Interviewer: A glutamate sits beside a patch of hydrophobic side chains on the helical surface of our target, a DUF2508 domain-containing protein from unclassified Candidatus Epulonipiscium. The binder is a nanobody, numbered sequentially along its chain rather than by an antibody scheme.

The target sequence is: MFLDIFKRRKEKKQSIEAQILSEEVSKVQEKLAATLCQFEDTTDHELLDYYTYYYKANEIRHTYLMRKLKEVYYK

The starting nanobody is: QLQLVESGGGLVQAGGSMRLSCAASRNIDNIYMGWHRQAPGKQRELVAKILWSVITYADSVKGRFTISRDNTKNTVYLQMNSLKVEDTAVYYCAALVTENMRKYWGQGTQVTVSS

The two are predicted to dock like this:
């Protein structure tokens, strides 16, 4: 009984962590796609530079979140 | 350097279906892929775009067109159903490569919808 309780709590914690990370991944993916749409919709060189840097900054966060998500599953 | 090769265009009757393919010369896992079209006398317009699970459709094609990708074949598809005469255009495959933020275009494939 105690082993089952500890195992169930560990599995629930991993499920919650994975759900939170998956939601954050989804949010950053939407932001990246939207940024690329804005990039494609403008010809102003300063705005193109802004969207490029904004995309690259969020891409780093996306890469970080994907790695953390993999770590939850691969243990 | 990215090469895009469209295929699948042609003549189809209104109400019909057609599938376009766009083969890329490299891996497309992290490339913003899409389809645009240009009808005679009109500006080129977005039809659909895909990046990972994020998909965008033009309002005029929602519910009729489906964009999809097969990353193992480096290919993007556009399934066009319930075609209308106003869908007649040259369809272009497009890619925005995020490593250098450059846009690449295919040569286009003609789609003609007859009544």
């Amino acid at each position: 009984m105690f082993l089952d309780i500890f195992k169930r709590r560990k599995e629930k914690k991993q499920s919650i962590e994975a759900q939170i990370l998956s939601e954050e991944v989804s949010k950053v993916q939407e932001k990246l796609a939207a940024t690329l749409c804005q990039f494609e919709d403008t010809t102003d060189h300063e705005l193109l530079d802004y969207y490029t840097y904004y995309y690259k900054a969020n891409e780093i966060r996306h890469t970080y979140l994907m790695r953390k998500l993999k770590e939850v599953y691969y243990k | 350097q990215l090469q895009l090769v469209e295929s699948g265009g042609g003549l189809v009757q209104a109400g019909g279906s057609m599938r376009l393919s766009c083969a890329a010369s490299r891996n497309i896992d992290n490339i913003y892929m899409g389809w645009h079209r240009q009808a005679p006398g009109k500006q080129r317009e977005l039809v659909a775009k895909i990046l990972w699970s994020v998909i965008t459709y033009a309002d005029s094609v929602k519910g009729r067109f489906t964009i999809s990708r097969d990353n193992t074949k480096n290919t993007v598809y556009l399934q066009m159903n319930s075609l209308k005469v106003e869908d007649t255009a040259v369809y272009y495959c497009a890619a925005l490569v995020t490593e250098n933020m450059r846009k690449y275009w295919g040569q286009g494939t003609q789609v003609t919808v007859s009544s």

What kind of evidence do we have?

Designer: The structures and the effects on binding all come from computer models, and none is measured.

Interviewer: Take L96W in the binder's CDR3, where the leucine rests against target L36 and E40. If I drop it from the panel, do I miss a better binder?

Designer: No, drop it; predicted binding falls far below that of the start. The mutant has no reliable placement on the target, so I can only infer that tryptophan is too bulky here.

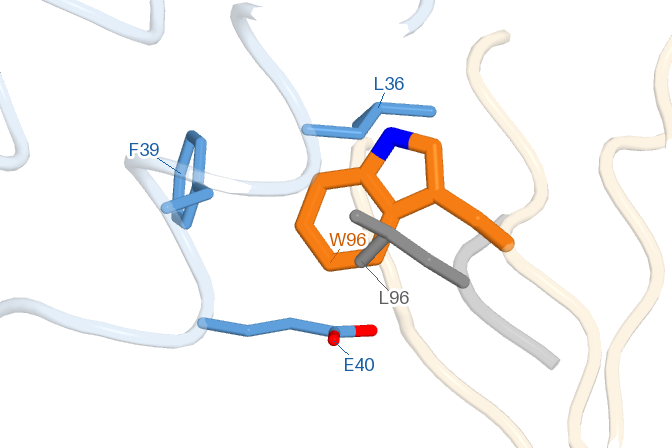
Binder edit L96W, with the old side chain in gray, the new one in orange, and target L36, F39 and E40 in blue. The close-ups each come from a single predicted structure, whose polar contacts are dashed; the description keeps to bonds found in a majority of the models.

Interviewer: Binder K103, also in CDR3, lies against target E40. How does K103G affect the thermodynamic favourability of binding?

Designer: It goes down sharply in the prediction, and the binding geometry becomes uncertain. Glycine removes a positive side chain next to an acid and may also loosen the loop.

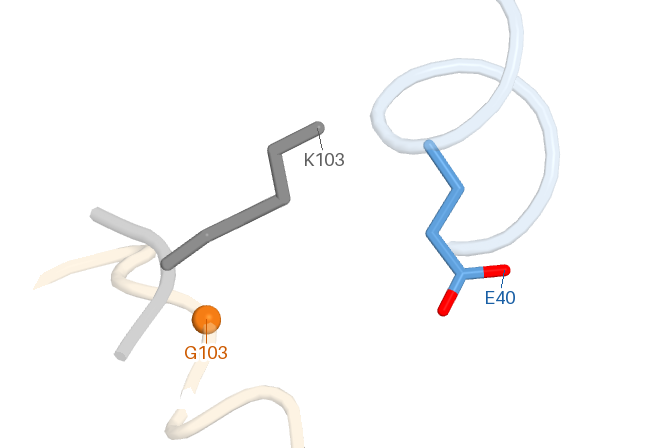
Binder edit K103G beside target E40.

Interviewer: In CDR2, binder W52 touches target Q29, L32 and H62. Does W52H outperform the running best?

Designer: No, they are predicted to perform alike, so tryptophan stays. Histidine keeps target Q29 and H62, while binder L51 takes over target L32 and binder Y32 loses target C37. A smaller ring seems sufficient.

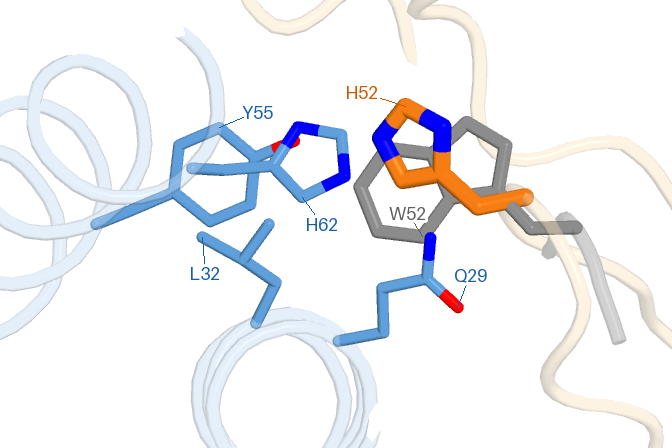
Binder edit W52H among target Q29, L32, Y55 and H62.

Interviewer: In the same loop, binder K49 forms a salt bridge with target E40, and binder V54 meets target Q29, E30 and A33. With K49D/V54I, would the binder hold on more firmly?

Designer: No, it is expected to hold far less firmly, and no dependable pose emerges. Aspartate could repel target E40, but I can't separate that from the effect of the larger isoleucine.

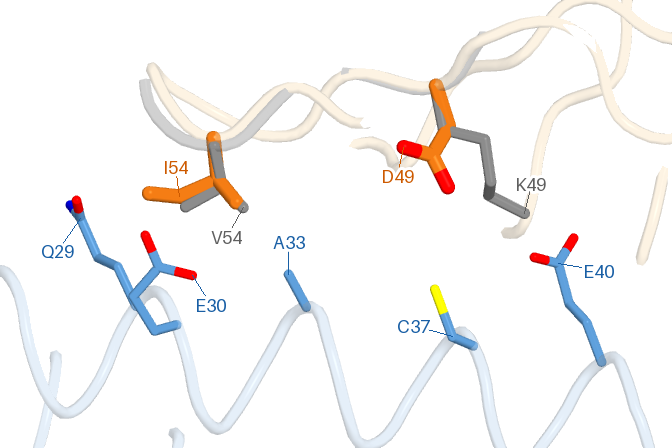
Binder edits K49D/V54I laid onto the earlier design's pose, with target Q29, E30, A33, C37 and E40.

Interviewer: In CDR3, binder M101 covers target L36 and F39, while binder K103 meets target E40. I'm tempted to drop M101F/K103Y. Would I lose a better binder?

Designer: No, drop it; computed binding declines. Its contacts are too uncertain to read. Losing the positive charge may be the cost, though the pair gives no verdict on either edit alone.

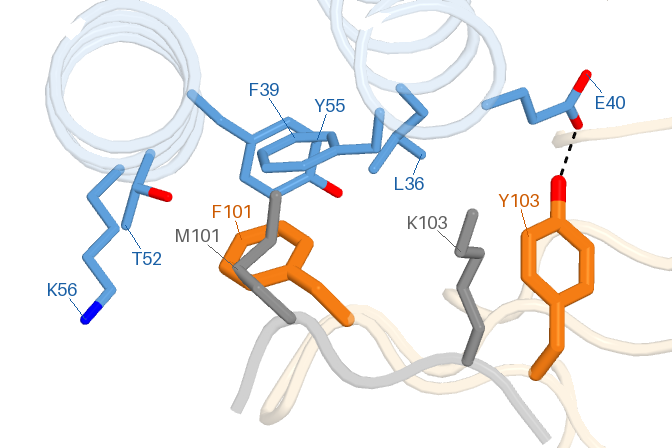
Binder edits M101F/K103Y with target L36, F39, E40, T52, Y55 and K56.

Interviewer: Over in CDR1, binder Y32 leans on target L36 and C37. What does Y32I do to the favourability of binding?

Designer: It drops steeply in the model, which finds no convincing arrangement. Perhaps the short, branched isoleucine cannot reach as far across the helix as tyrosine does.

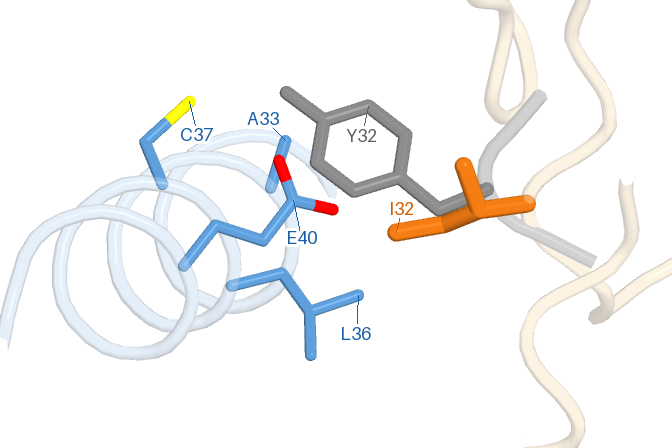
Binder edit Y32I facing target A33, L36, C37 and E40.

Interviewer: Back to binder W52, on target Q29, L32 and H62. Does W52S beat the running best?

Designer: No, it is predicted to underperform by a wide margin, with no settled pose. Since histidine is tolerated, the likely requirement is a ring's broad surface, which serine lacks.

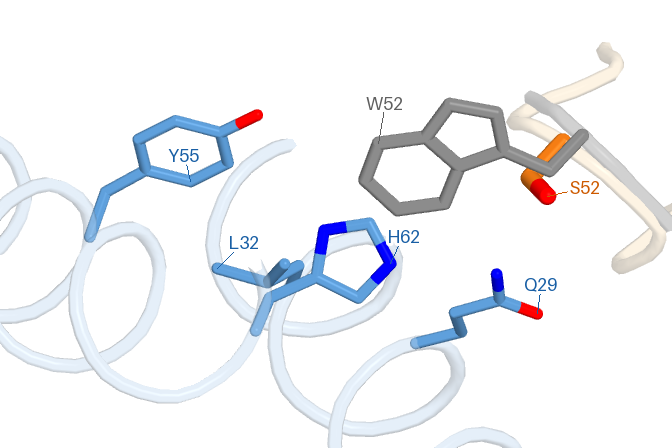
Binder edit W52S laid onto the earlier design's pose, with target Q29, L32, Y55 and H62.

Interviewer: Suppose L96Y replaces the binder leucine next to target L36 and E40. Would the grip be firmer?

Designer: No, the predicted grip is much weaker, and the placement is unreliable. Together with the tryptophan result, this suggests there is too little room for a large aromatic.

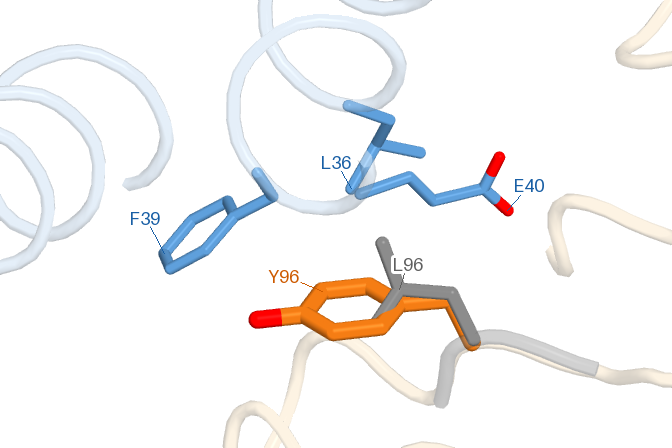
Binder edit L96Y near target L36, F39 and E40.

Interviewer: Binder L51 in CDR2 touches target A33, and binder T98 in CDR3 touches target L36 and Y55. Would skipping L51F/T98I mean missing a better binder?

Designer: No, skip it; modelled binding declines heavily. There are no trustworthy contacts to explain why, and either enlarged side chain could be responsible.

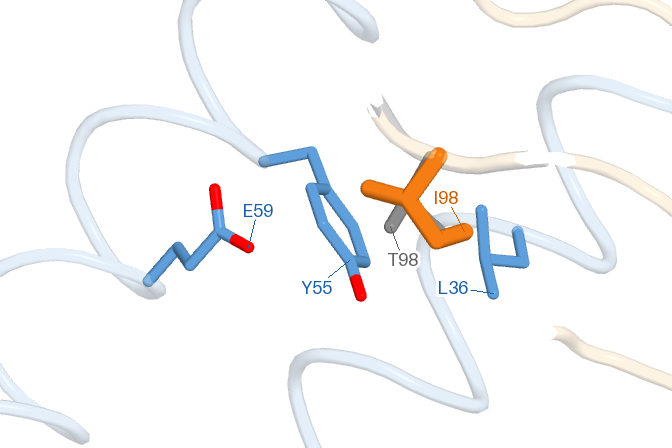
Binder edit T98I with target L36, Y55 and E59.

Interviewer: M101Y puts a tyrosine where the binder's methionine covers target L36 and F39. How does the favourability of binding respond?

Designer: It is computed to go down a long way, leaving no clear pose. The rigid ring may fit poorly, or its hydroxyl may be costly to bury against a hydrophobic surface.

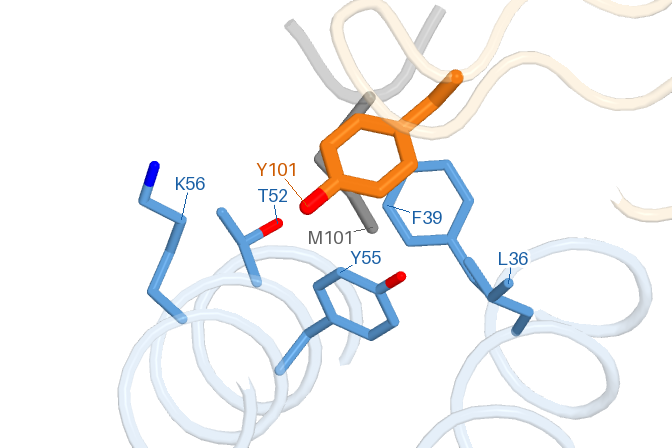
Binder edit M101Y with target L36, F39, T52, Y55 and K56.

Interviewer: Y32R replaces the binder's CDR1 tyrosine on target L36 and C37. Does it outperform the running best, which is still the start?

Designer: Yes, it is predicted to bind better, and it becomes the running best. Arginine keeps target L36, gives up C37 and forms a salt bridge with E40, while binder K49 loses its own bridge to that glutamate. The long side chain probably supplies packing along its stem and a complementary charge at its tip, which isoleucine cannot match.

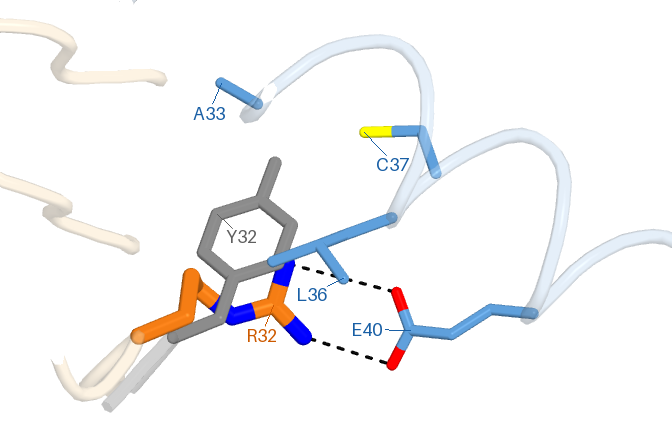
Binder edit Y32R facing target A33, L36, C37 and E40.

Interviewer: Binder L51 sits on target A33, and binder V54 on target Q29, E30 and A33. With L51F/V54H added, would the nanobody hold more firmly?

Designer: No, less firmly by prediction, so the pair is set aside. Phenylalanine reaches target L32, A33 and L36, and histidine keeps valine's partners. Binder K49 regains target E40, binder E99 makes a backbone hydrogen bond to target K56, and binder M101 meets target T52. These added contacts don't explain the decline.

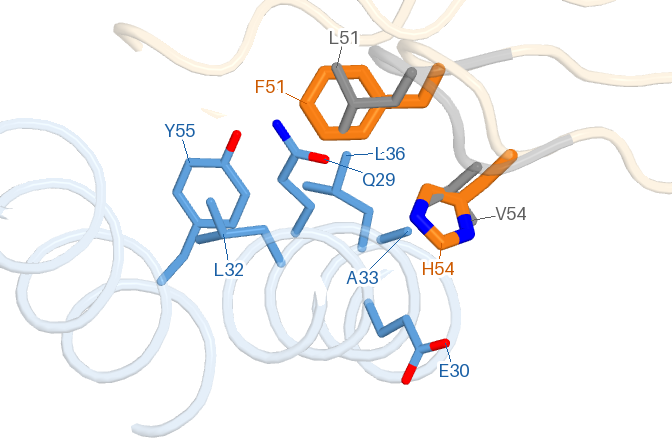
Binder edits L51F/V54H with target Q29, E30, L32, A33, L36 and Y55.

Interviewer: In CDR3, binder L96 meets target L36 and E40, and binder T98 meets target L36 and Y55. Would I miss anything by dropping L96Y/T98I?

Designer: No, drop it; expected binding is far poorer, with no credible docking. L96Y is already damaging alone in the starting design, so crowding may be explanation enough. The share due to T98I is unknown.

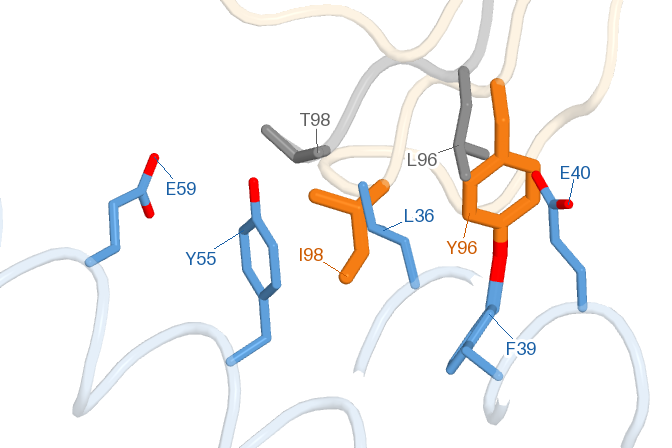
Binder edits L96Y/T98I with target L36, F39, E40, Y55 and E59.

Interviewer: L96V shortens that same binder leucine beside target L36 and E40. How is the favourability of binding affected?

Designer: It goes down in the prediction. Valine only grazes those two residues. With larger and smaller replacements both losing, leucine appears well sized for the gap.

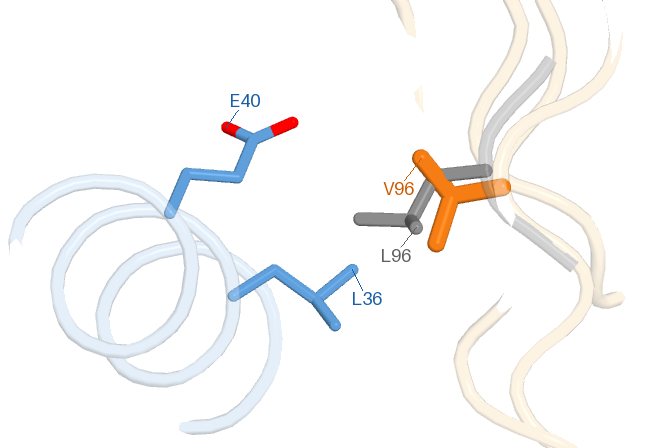
Binder edit L96V beside target L36 and E40.

Interviewer: What about L51F alone, where the binder's leucine touches target A33? Does that mutant outperform the running best?

Designer: Yes, it does in the model, and L51F is carried forward with Y32R. The ring spreads over target L32, A33 and L36, probably burying more hydrophobic surface. Binder N30 gains a hydrogen bond to target E59, and binder S53 a backbone hydrogen bond to target Q29, while binder W52 leaves target L32. This points to V54H as the liability in L51F/V54H.

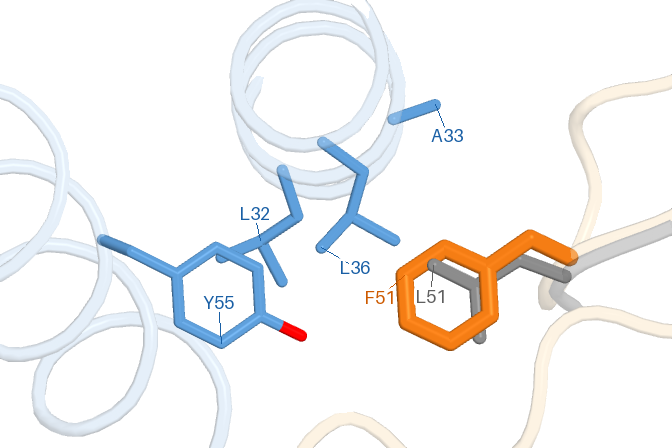
Binder edit L51F against target L32, A33, L36 and Y55.

Interviewer: Binder W52 now touches target Q29 and H62, and binder M101 touches target L36 and F39. Would W52Y/M101F give a firmer hold?

Designer: Yes, the predicted hold is firmer, and both edits join the running best. Tyrosine keeps tryptophan's partners, and phenylalanine adds target T52 and Y55 to methionine's, although binder N30 loses its bond to target E59. The wider packing is a plausible cause, but neither edit is isolated. A ring evidently can fit at binder position 101, so the hydroxyl becomes the likelier problem with M101Y.

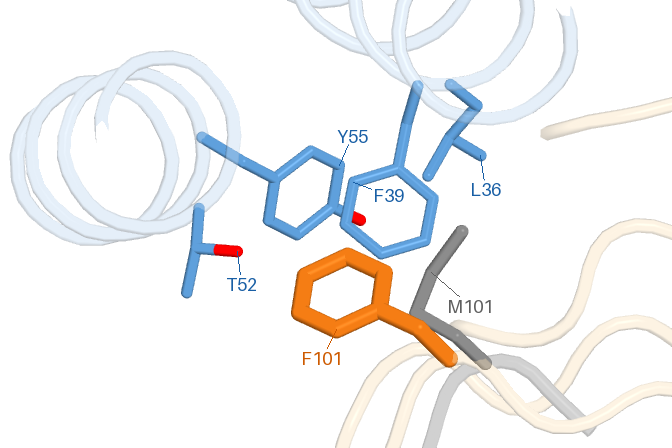
Binder edit M101F against target L36, F39, T52 and Y55.

Interviewer: In this design, binder F51 contacts target L32, A33, L36 and Y55, and binder F101 contacts target L36, F39, T52 and Y55. Would leaving out F51S/F101I cost me a better binder?

Designer: No, leave it out; predicted binding falls sharply, and the complex has no well-defined pose. Removing both rings probably strips away much of the hydrophobic packing, though I can't divide the loss between them.

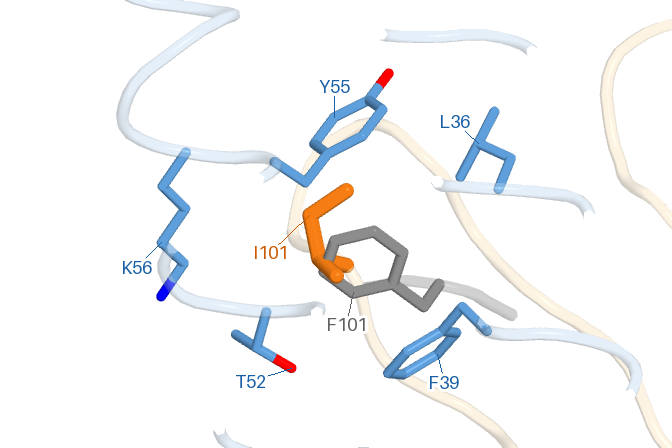
Binder edit F101I with target L36, F39, T52, Y55 and K56.

Interviewer: F51W enlarges the binder ring lying on target L32, A33, L36 and Y55. What happens to the favourability of binding?

Designer: It is computed to go down greatly, so phenylalanine stays. Tryptophan touches the same residues, but binder S53 loses its backbone hydrogen bond to target Q29. The larger ring may push CDR2 out of position.

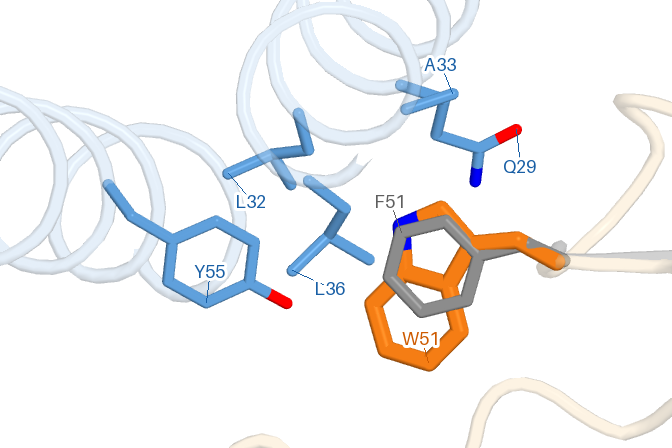
Binder edit F51W with target Q29, L32, A33, L36 and Y55.

Interviewer: Which design comes out best overall?

Designer: The one carrying Y32R/L51F/W52Y/M101F. It is predicted to bind far better than the start, and its interface is modelled with confidence.

Its sequence is: QLQLVESGGGLVQAGGSMRLSCAASRNIDNIRMGWHRQAPGKQRELVAKIFYSVITYADSVKGRFTISRDNTKNTVYLQMNSLKVEDTAVYYCAALVTENFRKYWGQGTQVTVSS

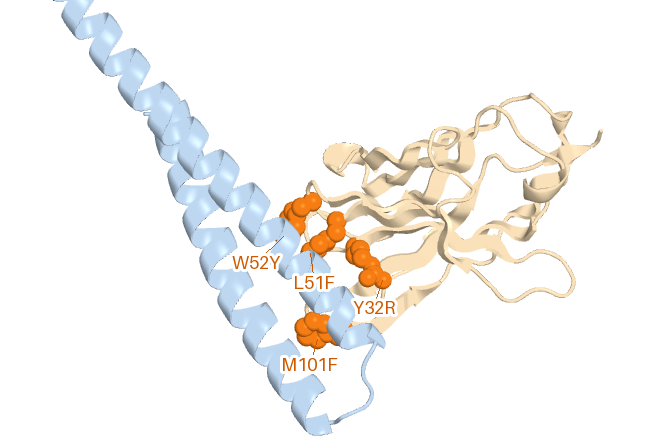
The whole final complex, with the target in pale blue, the binder in pale orange and the side chains changed by Y32R/L51F/W52Y/M101F as orange spheres.

Interviewer: So what does this target want from a binder?

Designer: The predictions favour hydrophobic cover around target L36 and positive charge near target E40. Binder F51 and F101 both lie on target L36 and Y55, supported by binder L96 and T98. Binder R32 and K103 each form a salt bridge with target E40 in the best design. Toward target Q29, the models favour a ring at binder position 52, hydrogen bonding from binder S53, and valine over histidine at binder position 54.

Interviewer: And what should I avoid on the binder?

Designer: The predictions argue against large aromatics or valine at 96, tryptophan at 51, tyrosine at 101, serine at 52, isoleucine at 32 and glycine at 103. Aspartate at 49 and isoleucine at 98 are suspect, but they appear only in paired edits. Overall, the models favour side chains matched to the available space, since extra bulk or extra contacts alone do not ensure better predicted binding.